Researcher: How does a small protein grip a site where exposed backbone needs hydrogen-bond partners, nonpolar side chains need covering, and charged groups lie all around? The target is a response regulator receiver domain-containing protein from Amycolatopsis.

Target sequence: MRMGGAKVESVTNREDAIEALPRVRPTALVSDIRRGDDPQAGFTDLRYLRERGLYDGPVLFYTGQVTPSRLAQAEELGADGVTTDPGDVLEWLAGVAKRE

Starting binder, a 79-residue minibinder: SEEEEAEGRGVYIQRPPPKSRRARLLAILAKFALILAGKAKPEDIDVDEEEAEAVFAEFVRRHPEYAEEFERIKRELEQ

Predicted complex (target, then binder):
Amino acid sequence: MRMGGAKVESVTNREDAIEALPRVRPTALVSDIRRGDDPQAGFTDLRYLRERGLYDGPVLFYTGQVTPSRLAQAEELGADGVTTDPGDVLEWLAGVAKRE
Amino acid sequence: SEEEEAEGRGVYIQRPPPKSRRARLLAILAKFALILAGKAKPEDIDVDEEEAEAVFAEFVRRHPEYAEEFERIKRELEQ
């Protein structure tokens, strides 16, 4: 049931994401890959969420670099892609929102 | 309740610290995506108007195909 404005929630670590997911129940996840000194944080966190069934919906990685390795890891985790372009993010989010 | 987190559905962003420019950009883009998808109205979106204006200007320069839609949304946000 939708009655109001958009809901956007932002978290900065896995523990906060785990606490937020049951409350927010998002239809889309946009994630970075690098966080601070951890160049794989986004992949590691998504793998954790997938393996524990905490989030099984669509994912897009938004990052500063696209490399073949990052594309392969994103595909392995069932993500829709990796992009550096905020236009891609907008189009992806709009597409996911329409599918509801 | 809540406000109507509605269908229990929303956009969730896992990313850099909330005050980063990328985090703010993504939050604004997510809200506009909902407007473009017909899932939200411009008057229901709580954004910083100055920040939204800056995002519009930069985004439309790189994505002119959205210019008409963003101008319409911008006018509605200005009341």

Modeller: Every structure and effect here is computed, not measured. The starting binder pairs a strand with the target's backbone around Glu9 and Val30, and lays its first helix against target Pro86, Leu90 and Leu93. Each step mutates the current lead, the best binder so far.

Researcher: The first step is p.Gly8Glu, p.Val11Asp, p.Pro17Thr and p.Ile45Arg. Val11 pairs with the target's backbone and rests on its Leu93, Ile45 meets its Ala6, and the others only graze it. Would binding be any different?

Modeller: Yes, it is predicted to be far weaker, with no reliable pose. Burying aspartate against leucine is a plausible cost, though any of the mutations could contribute.

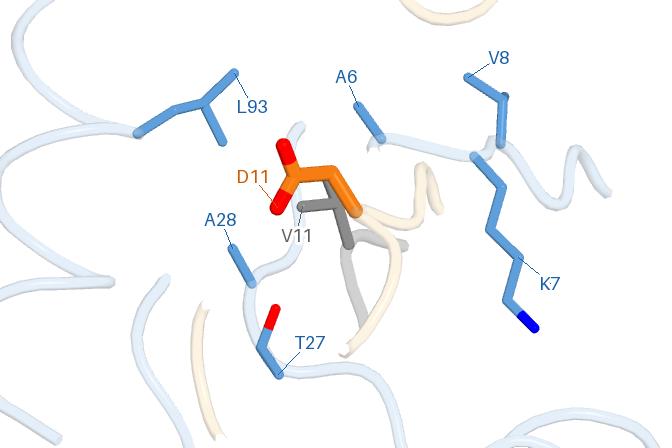
Binder p.Val11Asp near target Lys7, Val8 and Leu93, with the old side chain gray, the new one orange and target residues blue. Dashes in these pictures mark polar contacts in a single prediction; the text goes by what most predictions agree on, which may be fewer bonds.

Researcher: Take p.Ala6Glu, p.Ala23Ser and p.Lys31Leu. Lys31 lies against target Ala6 and Val8, while the alanines make little or no contact. Is affinity enhanced?

Modeller: No, predicted affinity is diminished. The binder finds no dependable placement, so contacts cannot explain why.

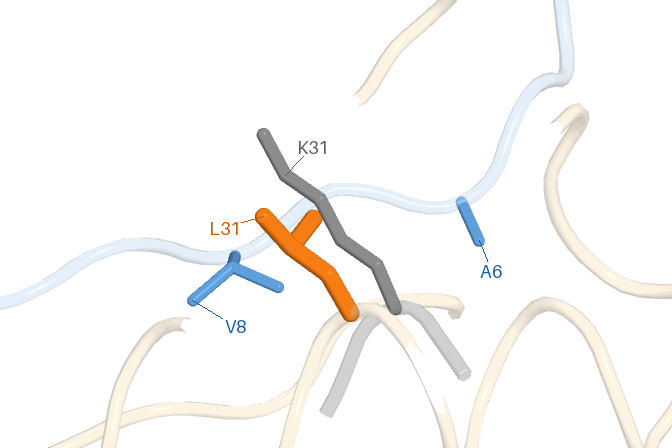
Binder p.Lys31Leu beside target Ala6 and Val8.

Researcher: Could p.Glu3Asp, p.Gly10Ala, p.Lys39Leu and p.Tyr66Arg tighten the hold? Gly10 hydrogen-bonds to target Thr27, Lys39 to the backbone of target Glu100, and Tyr66 to target Glu91; Glu3 has no steady partner.

Modeller: No, the modelled hold is much looser, and the pose is uncertain. Leucine cannot make lysine's side-chain hydrogen bonds, but that is only one candidate cause.

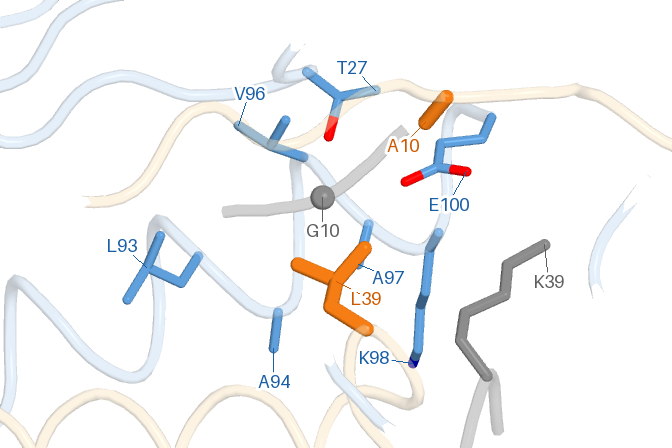
Binder p.Gly10Ala and p.Lys39Leu, overlaid on the earlier pose, with target Thr27, Ala97, Lys98 and Glu100.

Researcher: Val11 and Ile13 pair with the target's strand, Ala33 sits on its Leu93 and Ala94, and Glu4 brushes its Lys7. With p.Glu4Lys, p.Val11Ser, p.Ile13Phe and p.Ala33Ser, would binding get stronger?

Modeller: No, it is predicted to weaken sharply, leaving no trustworthy pose. Both serines bring hydroxyls to a nonpolar patch, which may be unfavorable.

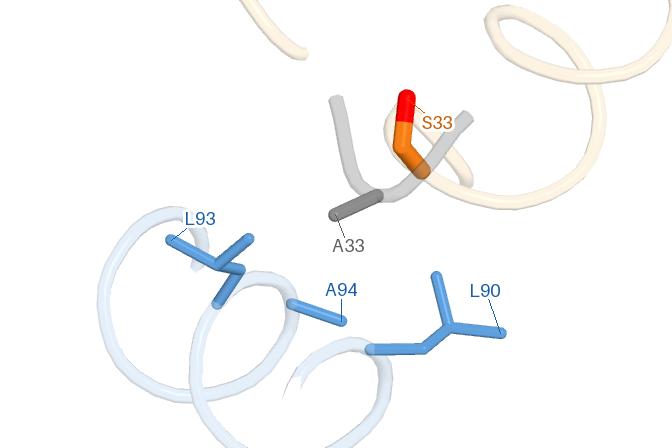
Binder p.Ala33Ser, overlaid on the earlier pose, near target Leu90, Leu93 and Ala94.

Researcher: What do p.Glu5Asp, p.Gln14Pro, p.Pro16Val and p.Glu65Met do to affinity? Glu5 touches target Lys7, Gln14 bonds to target Val30, Asp32 and Asp45, Pro16 skims target Thr12, and Glu65 sits near the like-charged target Glu91.

Modeller: They leave predicted affinity about where it is. The pose shifts, and none of the new residues keeps a steady contact. Relief of repulsion might offset the lost bonds, but the contacts do not settle it.

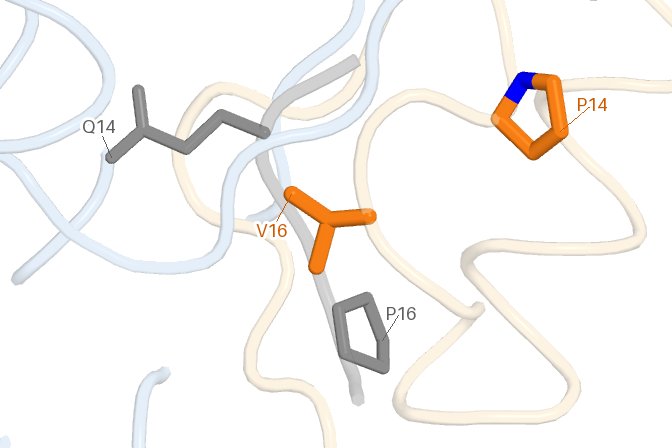
Binder p.Gln14Pro and p.Pro16Val, with the old binder overlaid on the new pose and no target residue close enough to draw.

Researcher: In the first helix, Arg22 bonds to the backbone of target Tyr62, Leu25 and Leu29 cover target Pro86, and Ala33 meets target Leu93. Do p.Arg22His, p.Leu25Tyr, p.Leu29Ile and p.Ala33Pro make the binder less effective?

Modeller: Yes, far less effective in the prediction, with no credible pose. Proline may disrupt the helix, and histidine lacks arginine's reach.

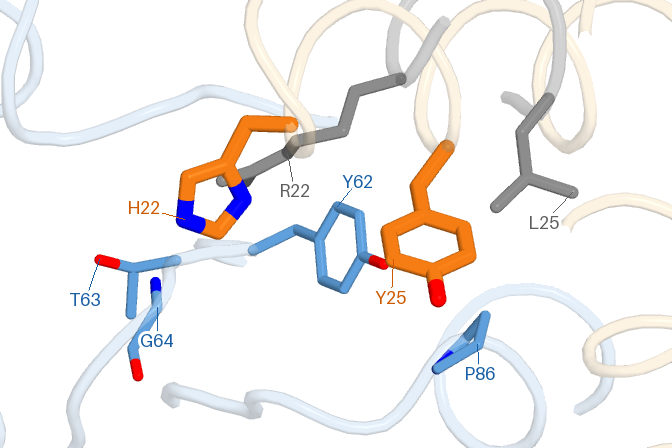
Binder p.Arg22His and p.Leu25Tyr near target Tyr62, Thr63 and Pro86.

Researcher: Along the strand, Gly10 pairs with target Thr27, Tyr12 with target Ala28 and Val30, and Gln14 with target Val30 and Asp32. Would p.Gly10Val, p.Tyr12Val and p.Gln14Asp change binding?

Modeller: Yes, predicted binding is stronger, and this becomes the current lead. The strand slips by one residue. Val10 now pairs with target Lys7 and Glu9 and rests on target Leu93, Val12 pairs with target Glu9 and Val11, and the binder's Arg9 takes over target Thr27. Valine favors strands, which may stabilize this register despite Asp14 lying near target Asp32.

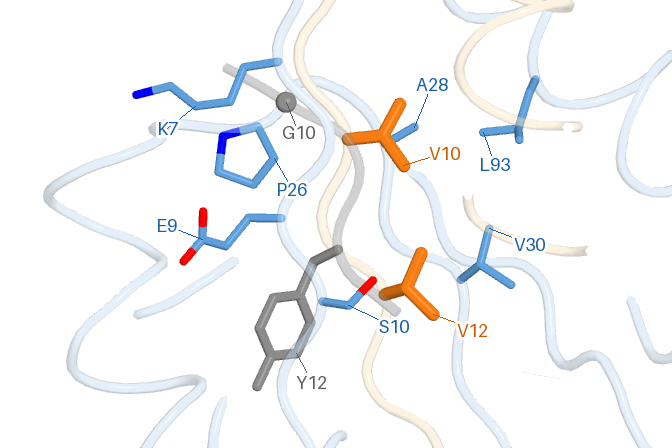
Binder p.Tyr12Val and p.Gly10Val, with the old binder overlaid on the new pose, near target Lys7, Glu9, Ser10 and Leu93.

Researcher: Next come p.Val10Gly and p.Val12Phe, at those paired valines, plus p.Ala37Ser, where alanine touches target Ala94, Ala97 and Lys98. Does this variant show enhanced affinity?

Modeller: No, computed affinity is diminished. Ser37 keeps its neighbors, but the pose moves, Gly10 loses steady contact and Phe12 merely leans on target Glu9. The valines probably help hold the register.

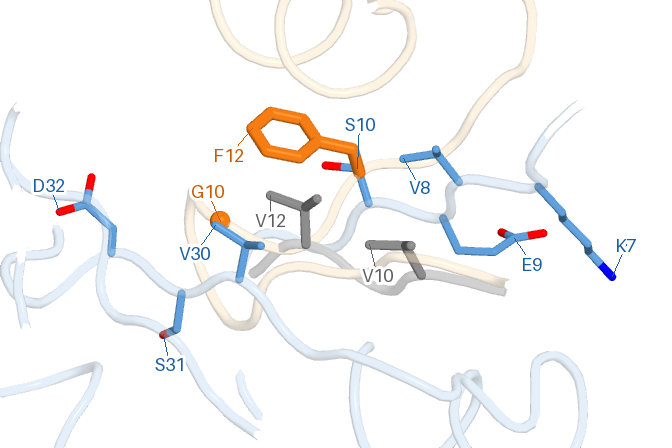
Binder p.Val12Phe and p.Val10Gly near target Lys7, Val8, Glu9 and Ser10.

Researcher: Could p.Ile13Thr and p.Tyr66Trp give a tighter hold? Ile13 pairs with target Val30 and Asp32 and nestles against target Val11, Ala17 and Leu29. Tyr66 now hardly reaches target Glu91.

Modeller: No, the predicted hold stays similar. The pose shifts and Thr13 loses that pairing, while Trp66 settles on target Glu91 and binder Leu26 meets target Val30. Gains and losses may cancel.

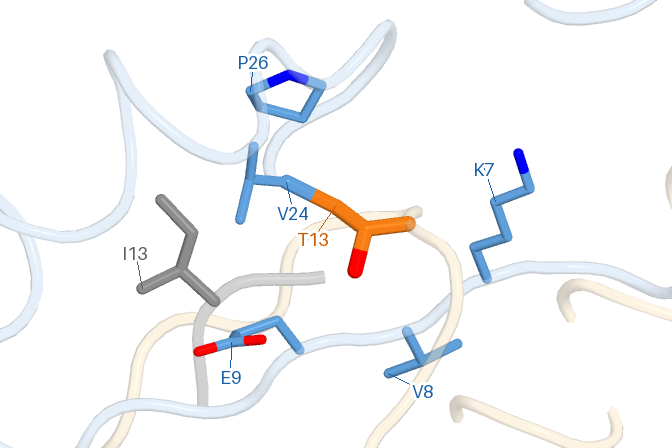
Binder p.Ile13Thr, with the old binder overlaid on the new pose, near target Lys7, Val8 and Glu9.

Researcher: Arg15 has a backbone hydrogen bond with target Asp32, and Pro16 rests on target Thr12. With p.Arg15Glu and p.Pro16Ser, would binding strengthen?

Modeller: Yes, it is expected to, and both mutations enter the current lead. Glu15 keeps that bond, lies against target Arg35 and bonds to the backbone of target Gly36; Ser16 makes little contact. An acid plausibly suits this arginine-bearing loop better than another arginine.

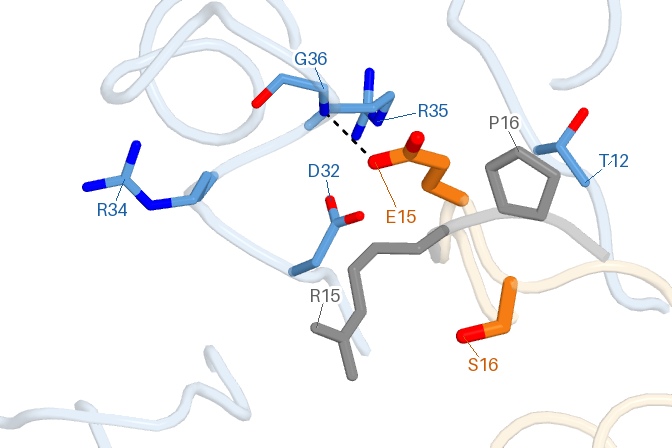
Binder p.Arg15Glu and p.Pro16Ser near target Thr12, Asp32, Arg35 and Gly36.

Researcher: What do p.Arg9Asn, p.Glu15Trp, p.Lys31Glu and p.Ala33Leu do to affinity? Arg9 bonds to target Val24, Arg25 and Thr27, Glu15 holds that loop, Lys31 touches target Val8, and Ala33 faces target Leu93 and Ala94.

Modeller: They greatly reduce predicted affinity, and no convincing pose remains. Added bulk at 15 or 33 could be responsible.

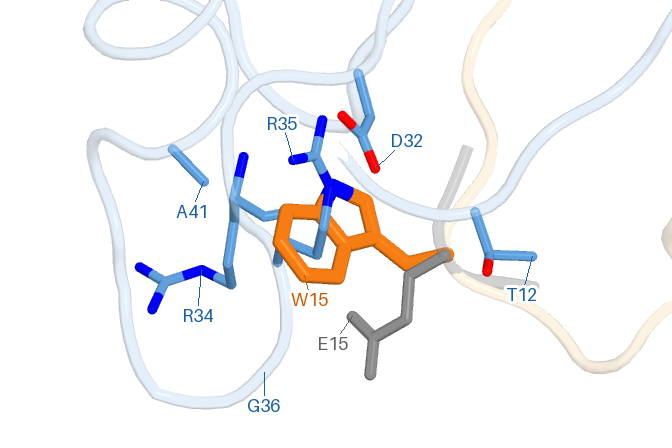
Binder p.Glu15Trp, overlaid on the earlier pose, near target Asp32, Arg34, Arg35 and Gly36.

Researcher: Does p.Arg9Asn with p.Ile13Val and p.Glu15Ser make the binder less effective? The old residues meet target Thr27, Leu29 and Arg35, respectively.

Modeller: No, it is about equally effective as modelled, so the lead stays. Asn9 still pairs with target Thr27, Val13 keeps isoleucine's contacts, and Ser15 bonds to target Asp32. Position 15 apparently need not be acidic, and Asn9 alone is unlikely to explain the previous step.

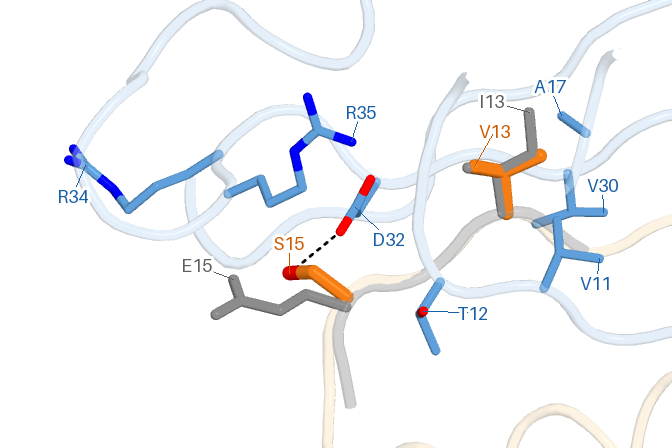
Binder p.Ile13Val and p.Glu15Ser near target Val11, Ala17, Asp32 and Arg35.

Researcher: Would p.Arg9Glu and p.Ile13Arg alter binding? Arg9 bonds to the target's backbone at Val24 and Arg25, and Ile13 covers its Val11, Ala17 and Leu29.

Modeller: Yes, predicted binding is weaker. Backbone pairing survives, but Glu9 loses those other bonds. Arg13 leaves the nonpolar patch for a salt bridge with target Asp45, close to target Arg35. The bridge seemingly cannot repay the losses and repulsion.

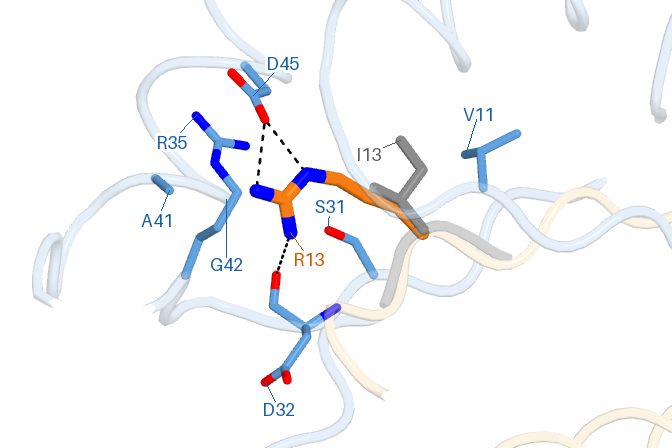
Binder p.Ile13Arg near target Ser31, Arg35 and Asp45.

Researcher: Consider p.Glu4Ala, p.Val11Leu, p.Ile45Val and p.His63Arg. Val11 touches target Val24, Pro26 and Leu29, His63 touches target Gly87, and the others make little or no contact. Is affinity enhanced?

Modeller: Yes, computed affinity is enhanced, and all are carried forward. Leu11 reaches target Val11 and Leu21, Val45 meets target Lys7, and Arg63 forms salt bridges with target Asp85, Asp88 and Glu91. Fuller packing and complementary charge are both likely contributors.

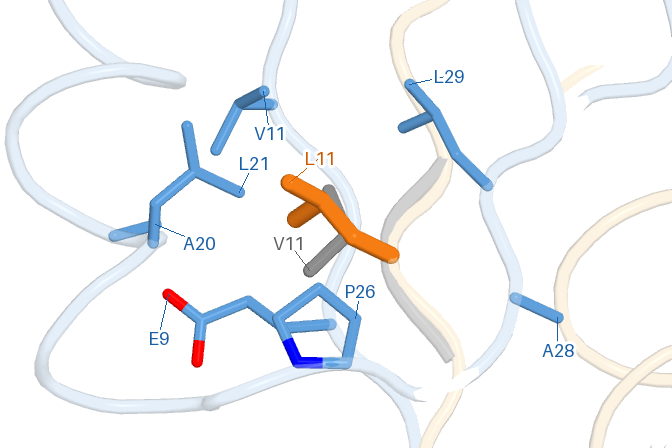
Binder p.Val11Leu among target Val11, Leu21, Pro26 and Leu29.

Researcher: Could p.Ile13Phe, p.Asp44Glu and p.Arg62Lys tighten the hold? Ile13 covers target Ala17 and Leu29, Asp44 grazes target Lys7, and Arg62 forms a salt bridge with target Asp85.

Modeller: No, the modelled hold is looser. Phe13 trades target Leu29 for Thr12, Asn13 and Asp45, Glu44 changes little, and Lys62 loses the bridge. Either the repacking or the missing bridge might matter.

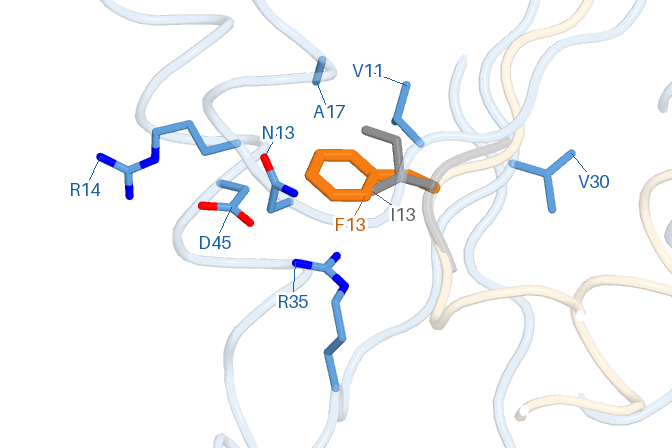
Binder p.Ile13Phe near target Val11, Asn13, Ala17 and Asp45.

Researcher: If the binder carried p.Phe32Leu with p.Arg62Lys, would binding get stronger? Phe32 only skims target Leu90, and Arg62 has its bridge to target Asp85.

Modeller: Yes, much stronger in the prediction, making this the current lead. Leu32 still only skims, and Lys62 has no steady partner, so the bridge is dispensable here. Binder Phe56 now meets target Leu90, and binder Leu36 moves to target Ala94. The smaller residue at 32 may let the helices settle, though direct contacts do not explain the gain.

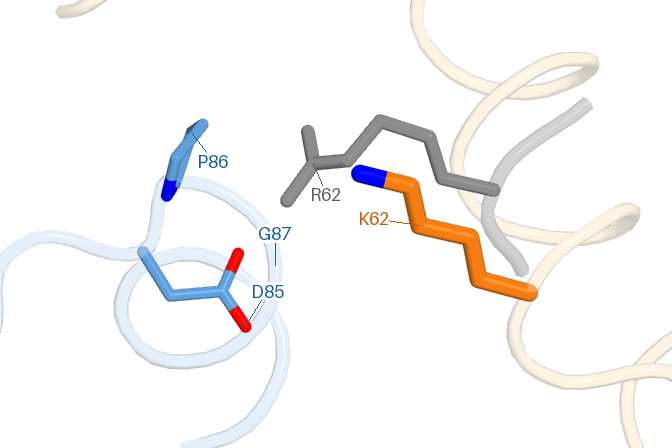
Binder p.Arg62Lys near target Asp85, Pro86 and Gly87.

Researcher: What do p.Ala33Arg and p.Phe59Leu do to affinity? Ala33 sits against target Leu93 and Ala94, and Phe59 against target Gly87 and Leu90.

Modeller: They reduce predicted affinity substantially. Arg33 keeps the same neighbors, Leu59 touches target Pro86 instead, and binder Leu36 loses target Ala94. A long charged side chain probably fits poorly here, and losing the aromatic cover may add to the cost.

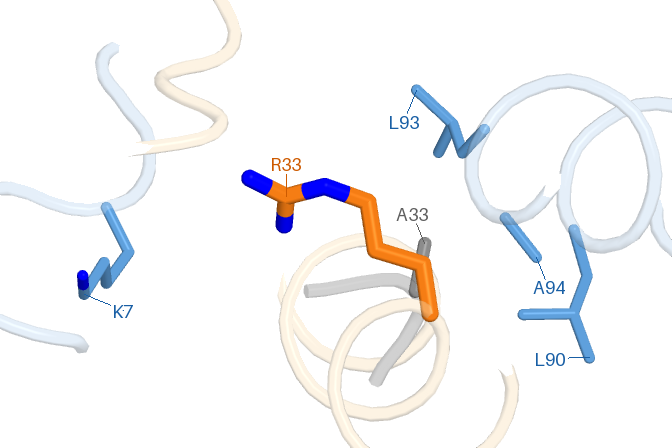
Binder p.Ala33Arg near target Leu90, Leu93 and Ala94.

Researcher: Do p.Ile13Phe and p.Asp44Glu make this lead less effective? Ile13 still covers target Ala17 and Leu29, and Asp44 now rests on target Lys7.

Modeller: No, it is predicted to be about equally effective. Phe13 spreads toward target Asn13, Arg14 and Asp45, while Glu44 eases away from target Lys7. More contact brings no evident gain, and the earlier loss with this pair seems to depend on its accompanying residues.

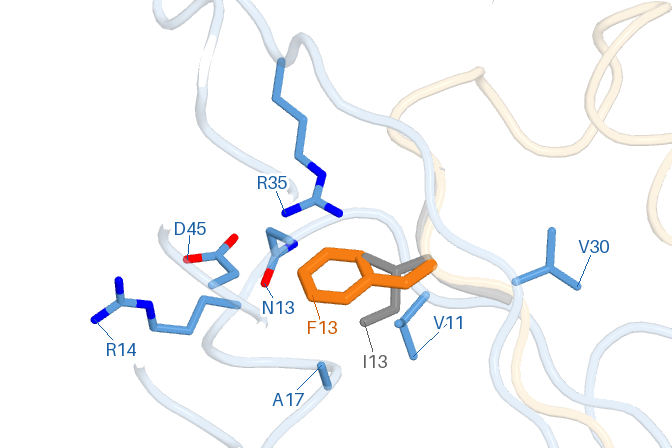
Binder p.Ile13Phe near target Asn13, Arg14, Ala17 and Asp45.

Researcher: Would p.Ser16Val and p.Lys31Leu make any difference? Ser16 brushes target Thr12, and Lys31 lies on target Val8.

Modeller: Yes, predicted binding is far weaker. Val16 has no steady contact and Leu31 still touches target Val8, but binder Ala40 and Asp44 lose target Lys7. Both variants with Leu31 fare worse, hinting that lysine helps position this region, though it is never changed alone.

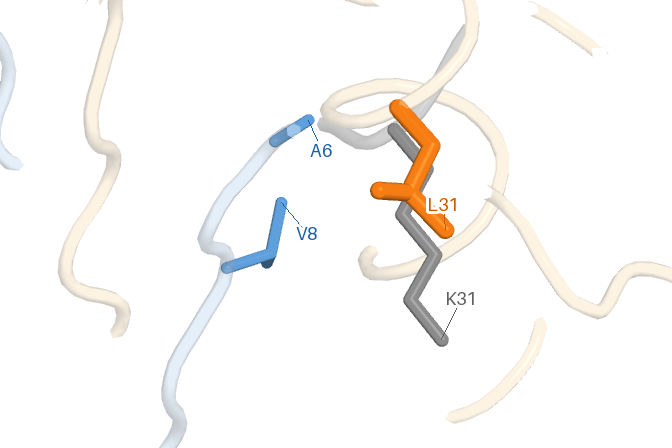
Binder p.Lys31Leu next to target Ala6 and Val8.

Researcher: Which design is best overall?

Modeller: The lead made by p.Phe32Leu and p.Arg62Lys, with a confident interface and predicted binding far better than the starting design's.

Its sequence: SEEAEAEGRVLVIDESPPKSRRARLLAILAKLALILAGKAKPEDVDVDEEEAEAVFAEFVRKRPEYAEEFERIKRELEQ

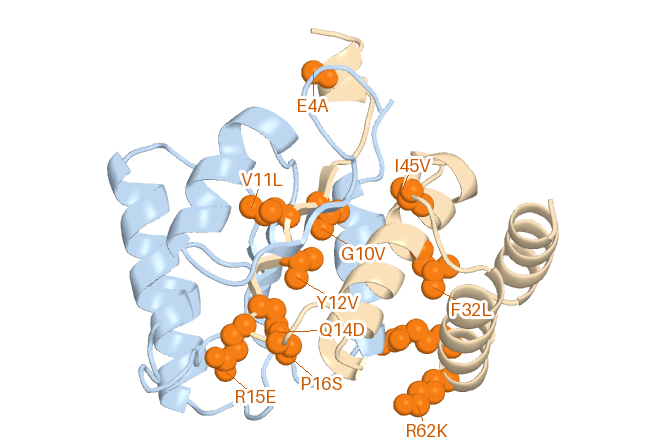
The final complex, with the target pale blue, the binder pale orange and side chains that differ from the start as orange spheres.

Researcher: What does this target want from a binder?

Modeller: The predictions favor a strand at binder positions 9 to 14, paired with target residues 7 to 11 on one side and 27 to 32 on the other. It does well with valines at 10 and 12, leucine at 11 and a nonpolar residue at 13, followed by glutamate or serine at 15.

Against the target's helix, they favor nonpolar cover from binder Leu25, Leu29, Phe56 and Phe59, small alanines at 33 and 37, and Leu32 alongside. At the rim, binder Arg22 reaches the backbone of target Tyr62, and Arg63 complements the acidic cluster.

They disfavor variants with glycine at 10 in this register, arginine at 13, replacements for Lys31, or anything polar, bulky or helix-breaking at 33. Because mutations come in groups, these preferences remain inferences about individual positions.